Q: The target is a rhodanese-related sulfurtransferase from the Terrabacteria group, possibly a single domain of it.

Target sequence: MSILADIQKWYASNCDGEWEHGFGITINTLDNPGWSVTINLKDTNLEGKNFEPFQNEASEERWIYCSVEENKFRGAGDETKLEEILKVFLDWAFVAKRRLVETARTAH

Starting minibinder: QLTLRDILIILFKTYPNIPPNAIVPSLKGGEPQVIKFSIGITIIAKSKDEREVIYKGETETATREEFKKELKEVRKEMKEEREKQQ

Predicted starting complex, target first:
Amino acid sequence: MSILADIQKWYASNCDGEWEHGFGITINTLDNPGWSVTINLKDTNLEGKNFEPFQNEASEERWIYCSVEENKFRGAGDETKLEEILKVFLDWAFVAKRRLVETARTAH
Amino acid sequence: QLTLRDILIILFKTYPNIPPNAIVPSLKGGEPQVIKFSIGITIIAKSKDEREVIYKGETETATREEFKKELKEVRKEMKEEREKQQ
Repeated sequence: MSILADIQKWYASNCDGEWEHGFGITINTLDNPGWSVTINLKDTNLEGKNFEPFQNEASEERWIYCSVEENKFRGAGDETKLEEILKVFLDWAFVAKRRLVETARTAH
Repeated sequence: QLTLRDILIILFKTYPNIPPNAIVPSLKGGEPQVIKFSIGITIIAKSKDEREVIYKGETETATREEFKKELKEVRKEMKEEREKQQ
């Protein structure tokens, strides 16, 4: 499983000619330094889905914070955290779908 | 009148474990970051050195370094208060 491939799949599955025009995914760098990831959840199957904030601060320089507020996933972290932010989102986004696929696979 | 400290206390009551760097907005390439919290606090990078905190129509400003210092101080004090009450 590739995080890059999975984020691409999720983005593509939500492209309907309208969502990606006004919402979509934004990845920025921060002058903290770090990364910021914003993913609009409006009109997706994640809208209204509960998200437990994900947070860790190993040091002043090593940190991550992910939350869902106002129909947006917002992830931020230090310069080493881009992949982890995306993984946090994808794990949350695919929990029910991933479980169903795993169960079918195991039954064989 | 609410001070910056008062607003940050309100913030850390709701988000007690949020890393301070997740609250410091950036200004990169001339694009200011706006961080909004559902409790009605907005934090804006107005310029390279100016941070603005808005709550219930009141606006507090600080330099980037003053803002970071106040965040660390308030968070530390509130963590110490929680530990005393345990």

A: All structures and effects on binding described here are computer predictions, not laboratory measurements.

Q: The first variant combines Y15F and P19S. The binder's Tyr15 hydrogen-bonds to the target's Glu69, and its Pro19 rests against the target's Glu57, Trp63 and Tyr65. What happens?

A: The pair is predicted to be very damaging, and the binder can no longer be placed reliably. Phenylalanine lacks tyrosine's hydroxyl, and serine lacks the proline ring that suits an aromatic surface. Either loss could be responsible.

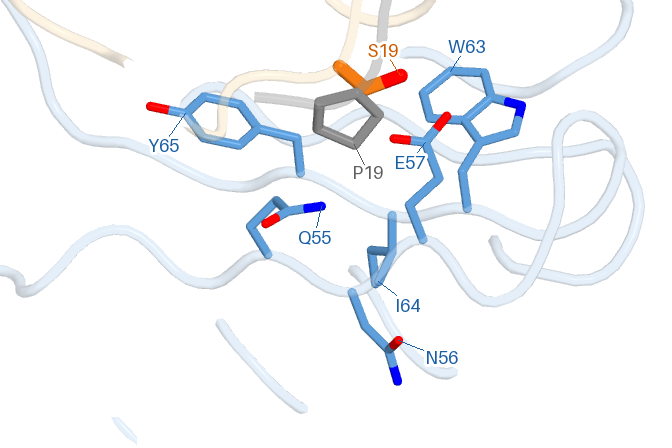
P19S near the target's Glu57, Trp63 and Tyr65, with the old side chain gray, the new one orange and target residues blue. The close-ups each come from a single predicted structure, whose polar contacts are dashed; the discussion ignores those that don't recur across predictions.

Q: What about V24I? The binder's Val24 hydrogen-bonds through its backbone to the target's Asn32.

A: It is predicted to be tolerated, with no real change. Ile24 only grazes Asn32. Elsewhere, the binder's Lys68 gains a salt bridge to the target's Glu60, while its Arg64 loses a hydrogen bond to the backbone of the target's Asp31. These shifts may cancel, and the starting design stays.

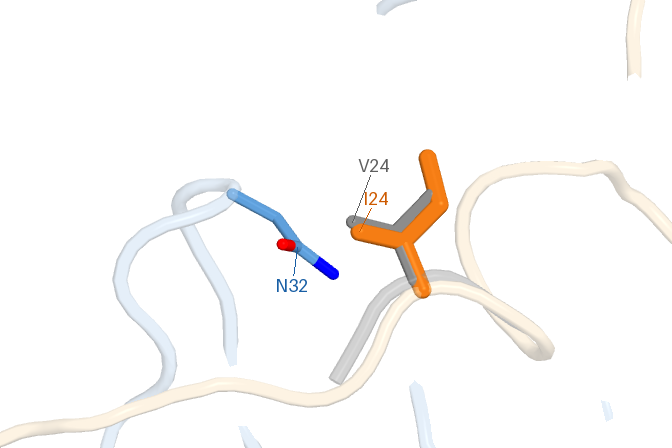
V24I beside the target's Asn32.

Q: Next come P19A and S38L. The binder's Pro19 lies on the target's Glu57, Trp63 and Tyr65, and its Ser38 backbone hydrogen-bonds to the target's Glu69.

A: Predicted affinity decreases sharply, and no dependable binding arrangement emerges. Both variants lacking Pro19 fare badly, which suggests that its rigid ring matters, but each carries another replacement that could be at fault.

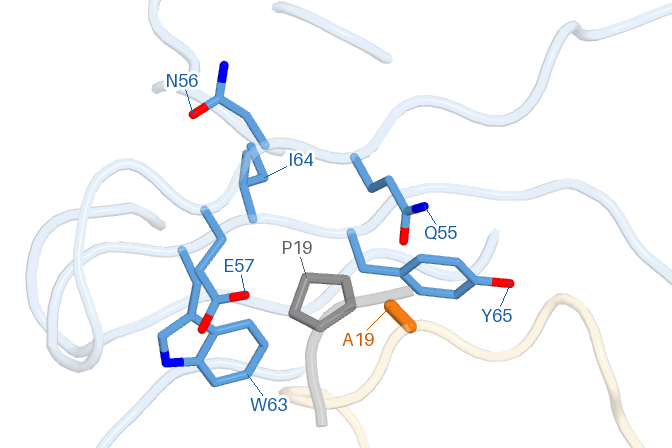
P19A with the target's Glu57, Trp63 and Tyr65.

Q: And N21K with S26H? The binder's Asn21 hydrogen-bonds to the target's Asn32 and Glu60 backbone and leans on Trp63. The binder's Ser26 touches the target's Leu30 and hydrogen-bonds to Asp31.

A: This variant is expected to be a much weaker binder, with an uncertain position on the target. Both original residues are compact and polar, so longer or bulkier side chains may not fit their hydrogen-bonding sites. The two effects cannot be separated.

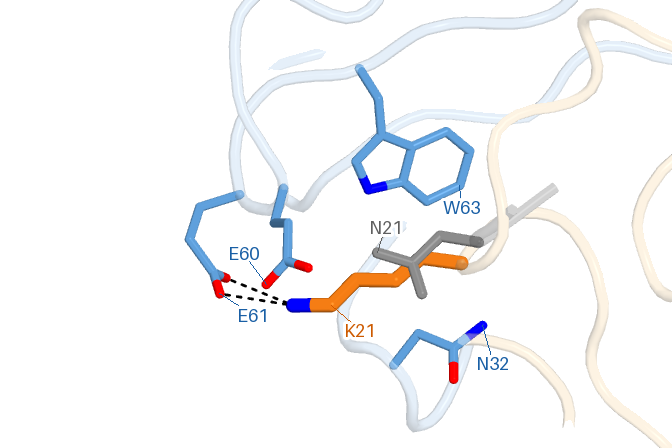
N21K near the target's Asn32, Glu60 and Trp63.

Q: How does V24T fare, at the binder valine whose backbone bonds to the target's Asn32?

A: It is computed to be highly unfavorable, leaving no trustworthy model of the complex. Threonine has nearly valine's shape but trades a methyl for a hydroxyl. Since isoleucine is tolerated, the position probably needs a nonpolar side chain, perhaps to support the binder's loop.

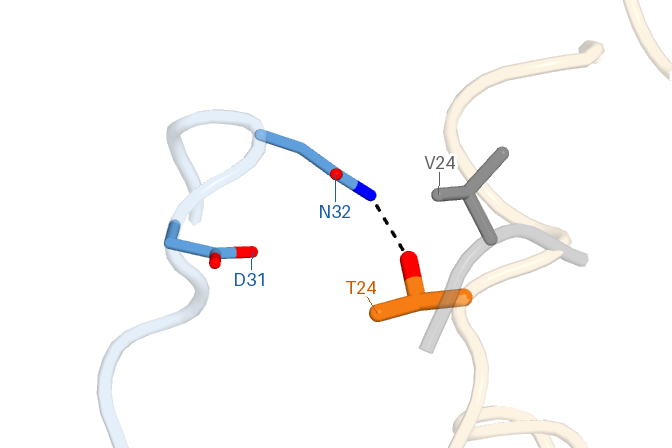
V24T beside the target's Asp31 and Asn32.

Q: Now P25Q and Q33F. The binder's Pro25 just brushes the target's Asp31, and its Gln33 hardly reaches the target's Leu30 and Ser36.

A: Together they are predicted to be advantageous, and this becomes the best design so far. Gln25 settles against Leu30, while Phe33 only skims Ser36. The binder's Ser26 now makes backbone hydrogen bonds to the target's Asp31 and Asn32, and its Leu27 meets the target's Asn28, although Ser26 and Arg64 give up some earlier contact with Asp31. Removing proline may let the loop lie better along the target, but neither replacement can be credited alone.

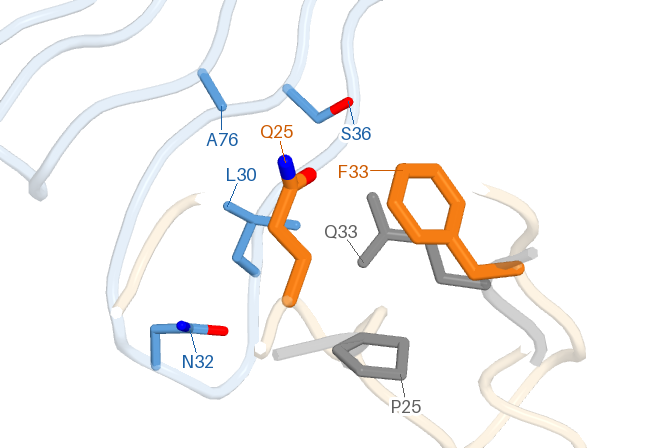
P25Q and Q33F with the target's Leu30, Asn32, Ser36 and Ala76.

Q: On that design, what do L27A and F33W do? The binder's Leu27 sits against the target's Asn28, and its Phe33 skims the target's Ser36.

A: The variant is predicted to bind worse and is dropped. Ala27 has no lasting contact, and Trp33 still only skims Ser36. The binder's Ser26 and Lys28 lose their backbone hydrogen bonds to the target, though Ser26 gains another bond to the target's Asp31. Leucine may help seat this stretch, although the bulkier tryptophan could also disturb it.

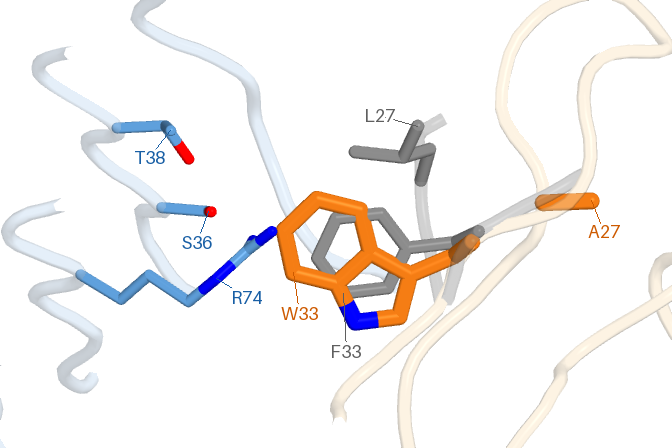
L27A and F33W near the target's Ser36, Thr38 and Arg74, with the old binder laid onto the new pose.

Q: What of K28D? The binder's Lys28 shares a backbone-to-backbone hydrogen bond with the target's Thr29.

A: Predicted affinity decreases, so lysine stays. Asp28 touches Thr29 and hydrogen-bonds to it, but the backbone pairing is gone. The binder also loses Ser26's bond to the target's Asn32 and Lys36's salt bridge to the target's Glu70. In this setting, the new contact apparently does not repay those losses.

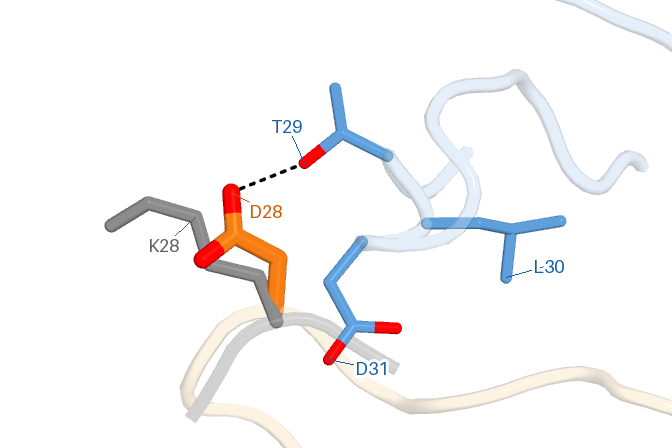
K28D with the target's Thr29, Leu30 and Asp31.

Q: Then V24M. In the best design so far, the binder's Val24 only grazes the target's Asn32.

A: This is computed to be favorable and is carried forward. Met24 also only grazes Asn32, so direct contact does not explain the gain. The binder's Ser38 gains a hydrogen bond to the target's Glu69, while the binder's Lys28, Lys36 and Arg64 lose bonds to Thr29, Glu70 and Asn32, respectively. Like valine and isoleucine, methionine is nonpolar, and it may act through the loop's shape.

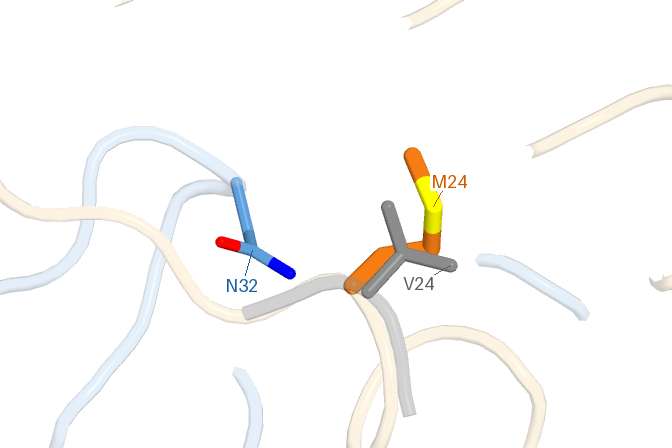
V24M beside the target's Asn32.

Q: What follows from Y15F with N21F? The binder's Tyr15 hydrogen-bonds to the target's Glu69. Its Asn21 bonds to the target's Asn32 and Glu60 backbone and touches Trp63.

A: The combination is predicted to be severely damaging. Phe15 makes no consistent contact, and Phe21 lies against Glu60 and Trp63 without any of asparagine's hydrogen bonds. The binder's Ile18, Ser26 and Ser38 also lose hydrogen bonds. Added nonpolar bulk seems a poor substitute for these polar links, though the blame cannot be divided.

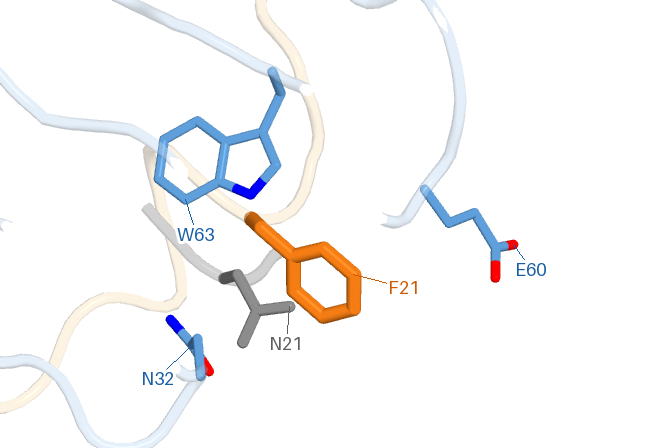
N21F with the target's Asn32, Glu60 and Trp63.

Q: And K28E? The binder's Lys28 now makes only glancing contact with the target's Thr29 and Asp31.

A: Predicted affinity is essentially unchanged, and the replacement is not kept. Glu28 rests on Thr29, but the binder's Tyr15 and Ser38 let go of the target's Glu69, and its Ile18 loses a backbone bond to the target's Gln55. The gain and losses may balance.

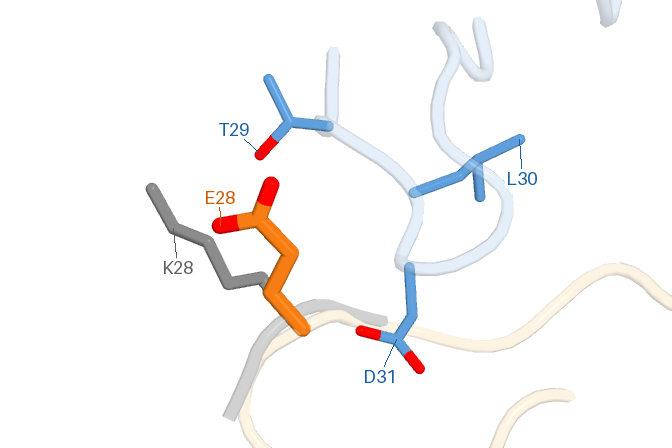
K28E near the target's Thr29, Leu30 and Asp31.

Q: How about A22G? The binder's Ala22 nestles against the target's Trp63 and Tyr65.

A: It is expected to be a weaker binder. Gly22 scarcely reaches either ring, and the binder's Ser38 loses its bond to the target's Glu69. Alanine's methyl probably fills a small space against the aromatic pair, and glycine may also loosen the loop.

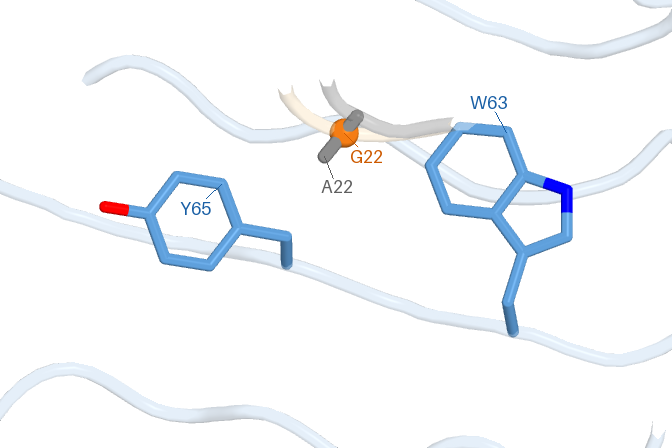
A22G with the target's Trp63 and Tyr65.

Q: K28D comes up again, now with Met24 in the binder and with its Lys28 only glancing off the target's Thr29 and Asp31. What is the result?

A: Here predicted affinity increases, making this the best design so far. Asp28 hydrogen-bonds to Thr29 and lies against both Thr29 and Asp31. The binder's Lys48 also reaches Asp31, while its Tyr15 and Ser38 lose their bonds to the target's Glu69. The earlier K28D gave up a backbone pairing with Thr29. That pairing is already absent here, which may be why the same replacement now pays.

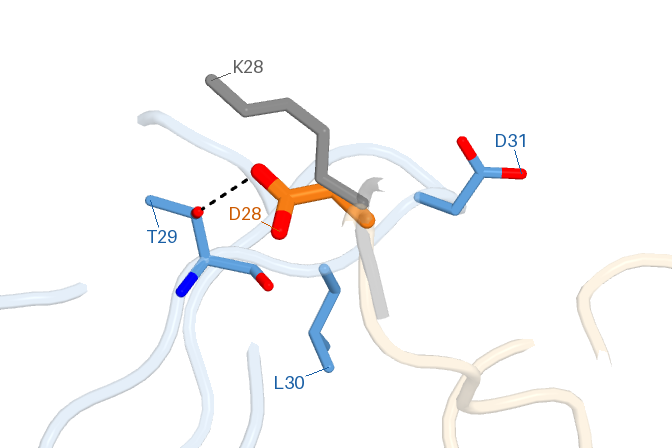
K28D in the Met24 design, with the target's Thr29, Leu30 and Asp31.

Q: Next are A22V and K36G. The binder's Ala22 contacts the target's Trp63 and Tyr65, and its Lys36 currently forms a salt bridge with the target's Glu70.

A: This variant is predicted to bind far worse. Val22 still touches both rings, but Gly36 loses the salt bridge and only brushes the target's Glu69. The binder's Phe37 gains contact with Glu69 and Glu70, while its Asn21, Gln25 and Asp28 each lose some grip. Valine may be too large, or glycine may weaken the binder's strand.

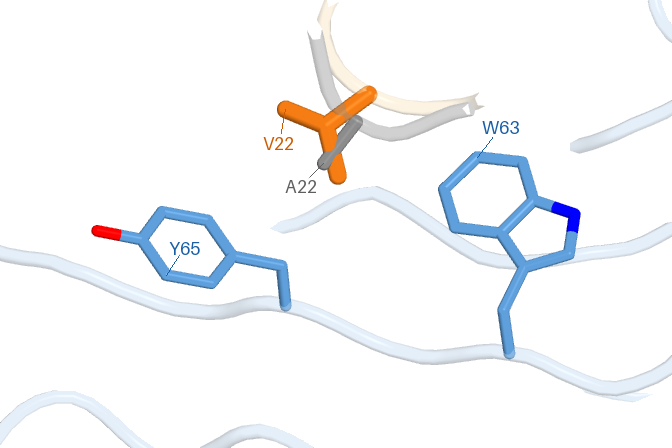
A22V against the target's Trp63 and Tyr65.

Q: What does P20I do? The binder's Pro20 hardly contacts the target's Glu57.

A: The replacement is predicted to be advantageous and joins the best design so far. Ile20 hydrogen-bonds to Glu57 through its backbone. Proline has no backbone NH to donate, so the gain plausibly comes from freeing that group more than from isoleucine's side chain.

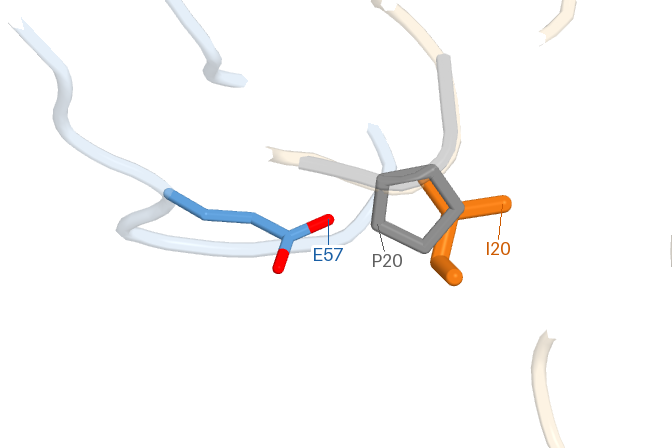
P20I beside the target's Glu57.

Q: And D28S? The binder's Asp28 hydrogen-bonds to the target's Thr29 and touches Thr29 and Asp31.

A: It is predicted to be tolerated, with no clear gain, so aspartate stays. Ser28 keeps a hydrogen bond and close contact with Thr29, and adds bonds to the backbone of the target's Thr29 and Leu30. A short polar side chain seems sufficient, with or without a charge.

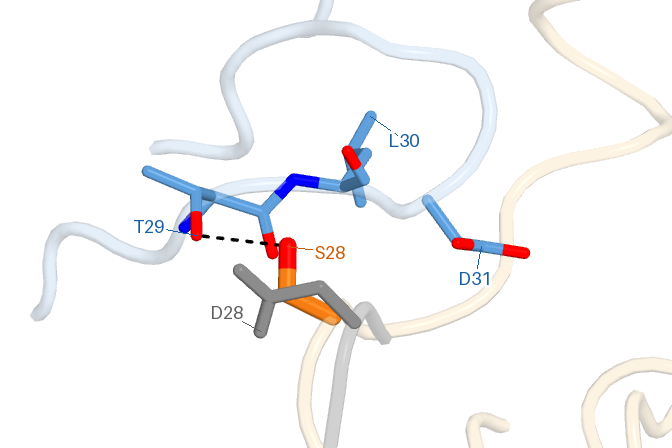
D28S with the target's Thr29, Leu30 and Asp31.

Q: What about L27K, where the binder's Leu27 rests on the target's Asn28?

A: That is computed to be unfavorable. Lys27 still touches Asn28, but the binder's Asp28 loses its hold on the target's Thr29 and sits near the like-charged Asp31 of the target. The binder's Lys48 also loses contact with Asp31. Leucine probably helps position the neighboring residue.

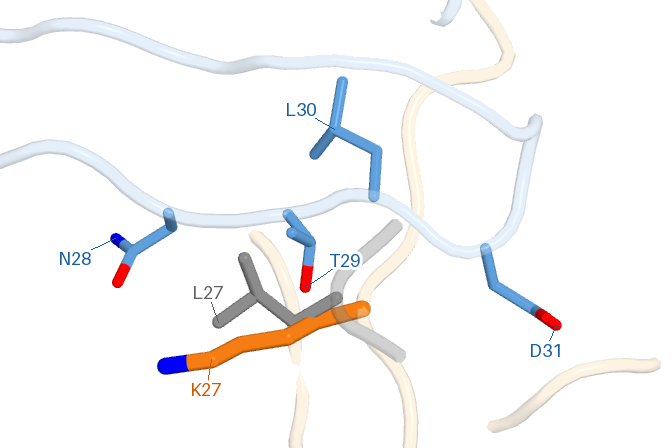
L27K with the target's Asn28, Thr29, Leu30 and Asp31.

Q: Now S26R. The binder's Ser26 makes backbone hydrogen bonds to the target's Asp31 and Asn32.

A: Predicted affinity decreases steeply, and where the binder sits becomes uncertain. Although arginine could in principle pair with Asp31, it is probably too large where the backbones approach so closely. The earlier variant with histidine here fits that reading.

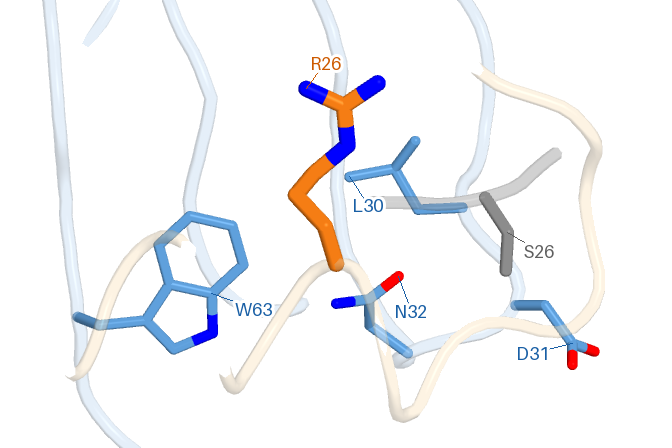
S26R near the target's Leu30, Asp31, Asn32 and Trp63, with the variant laid onto the earlier design's pose.

Q: And Q25N with D28K? The binder's Gln25 lies against the target's Leu30 and Ala76, and its Asp28 bonds to the target's Thr29 and touches Asp31.

A: The pair is expected to give a much weaker binder. Asn25 keeps Leu30 and bonds to the target's Asn32 but no longer reaches Ala76, and Lys28 only grazes Asp31. The binder's Asn21 loses a bond to Asn32, and its Lys48 loses contact with Asp31. Restoring lysine undoes an earlier gain, and the shorter asparagine may add to the cost.

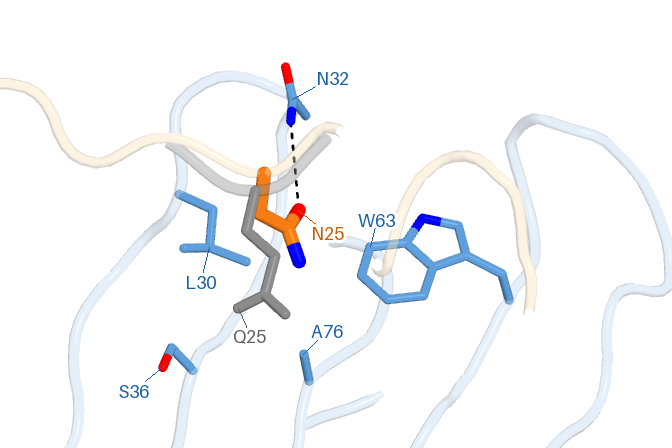
Q25N with the target's Leu30, Asn32, Trp63 and Ala76.

Q: Which design is best overall?

A: The one carrying P20I, V24M, P25Q, K28D and Q33F. It is predicted to bind far better than the starting design, with a confidently modelled interface.

Its sequence: QLTLRDILIILFKTYPNIPINAIMQSLDGGEPFVIKFSIGITIIAKSKDEREVIYKGETETATREEFKKELKEVRKEMKEEREKQQ

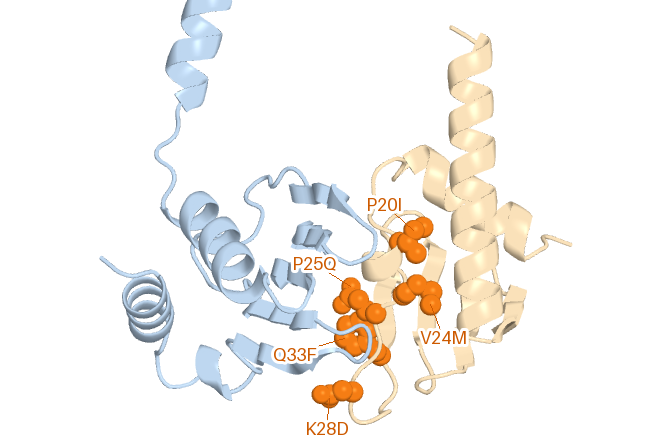
The final complex, with the target pale blue, the binder pale orange and the side chains that differ from the start as orange spheres.

Q: What does this target want from a binder?

A: The predictions favor a closely fitted loop spanning binder positions 18 to 28. Ile18, Pro19 and Ala22 supply nonpolar contact to the target's Trp63 and Tyr65 patch, and a free backbone NH at 20 suits the target's Glu57. Compact polar residues at 21 and 26 hydrogen-bond around the target's Asp31, Asn32 and Glu60.

Also favored are a nonpolar residue at 24, preferably methionine, glutamine at 25 against the target's Leu30 and Ala76, and leucine at 27. With Met24 present, aspartate or serine at 28 suits the target's Thr29. Outside the loop, the binder's Lys48, Lys68, Lys72 and Arg75 form salt bridges with the target's acidic Asp31, Glu60 and Glu57, whereas bonds to Glu69 appear dispensable.

The predictions argue against glycine at 22, threonine at 24, arginine at 26 and lysine at 27. Replacing Pro19, or enlarging residue 21 or 22, also looks risky, though that evidence comes only from paired replacements.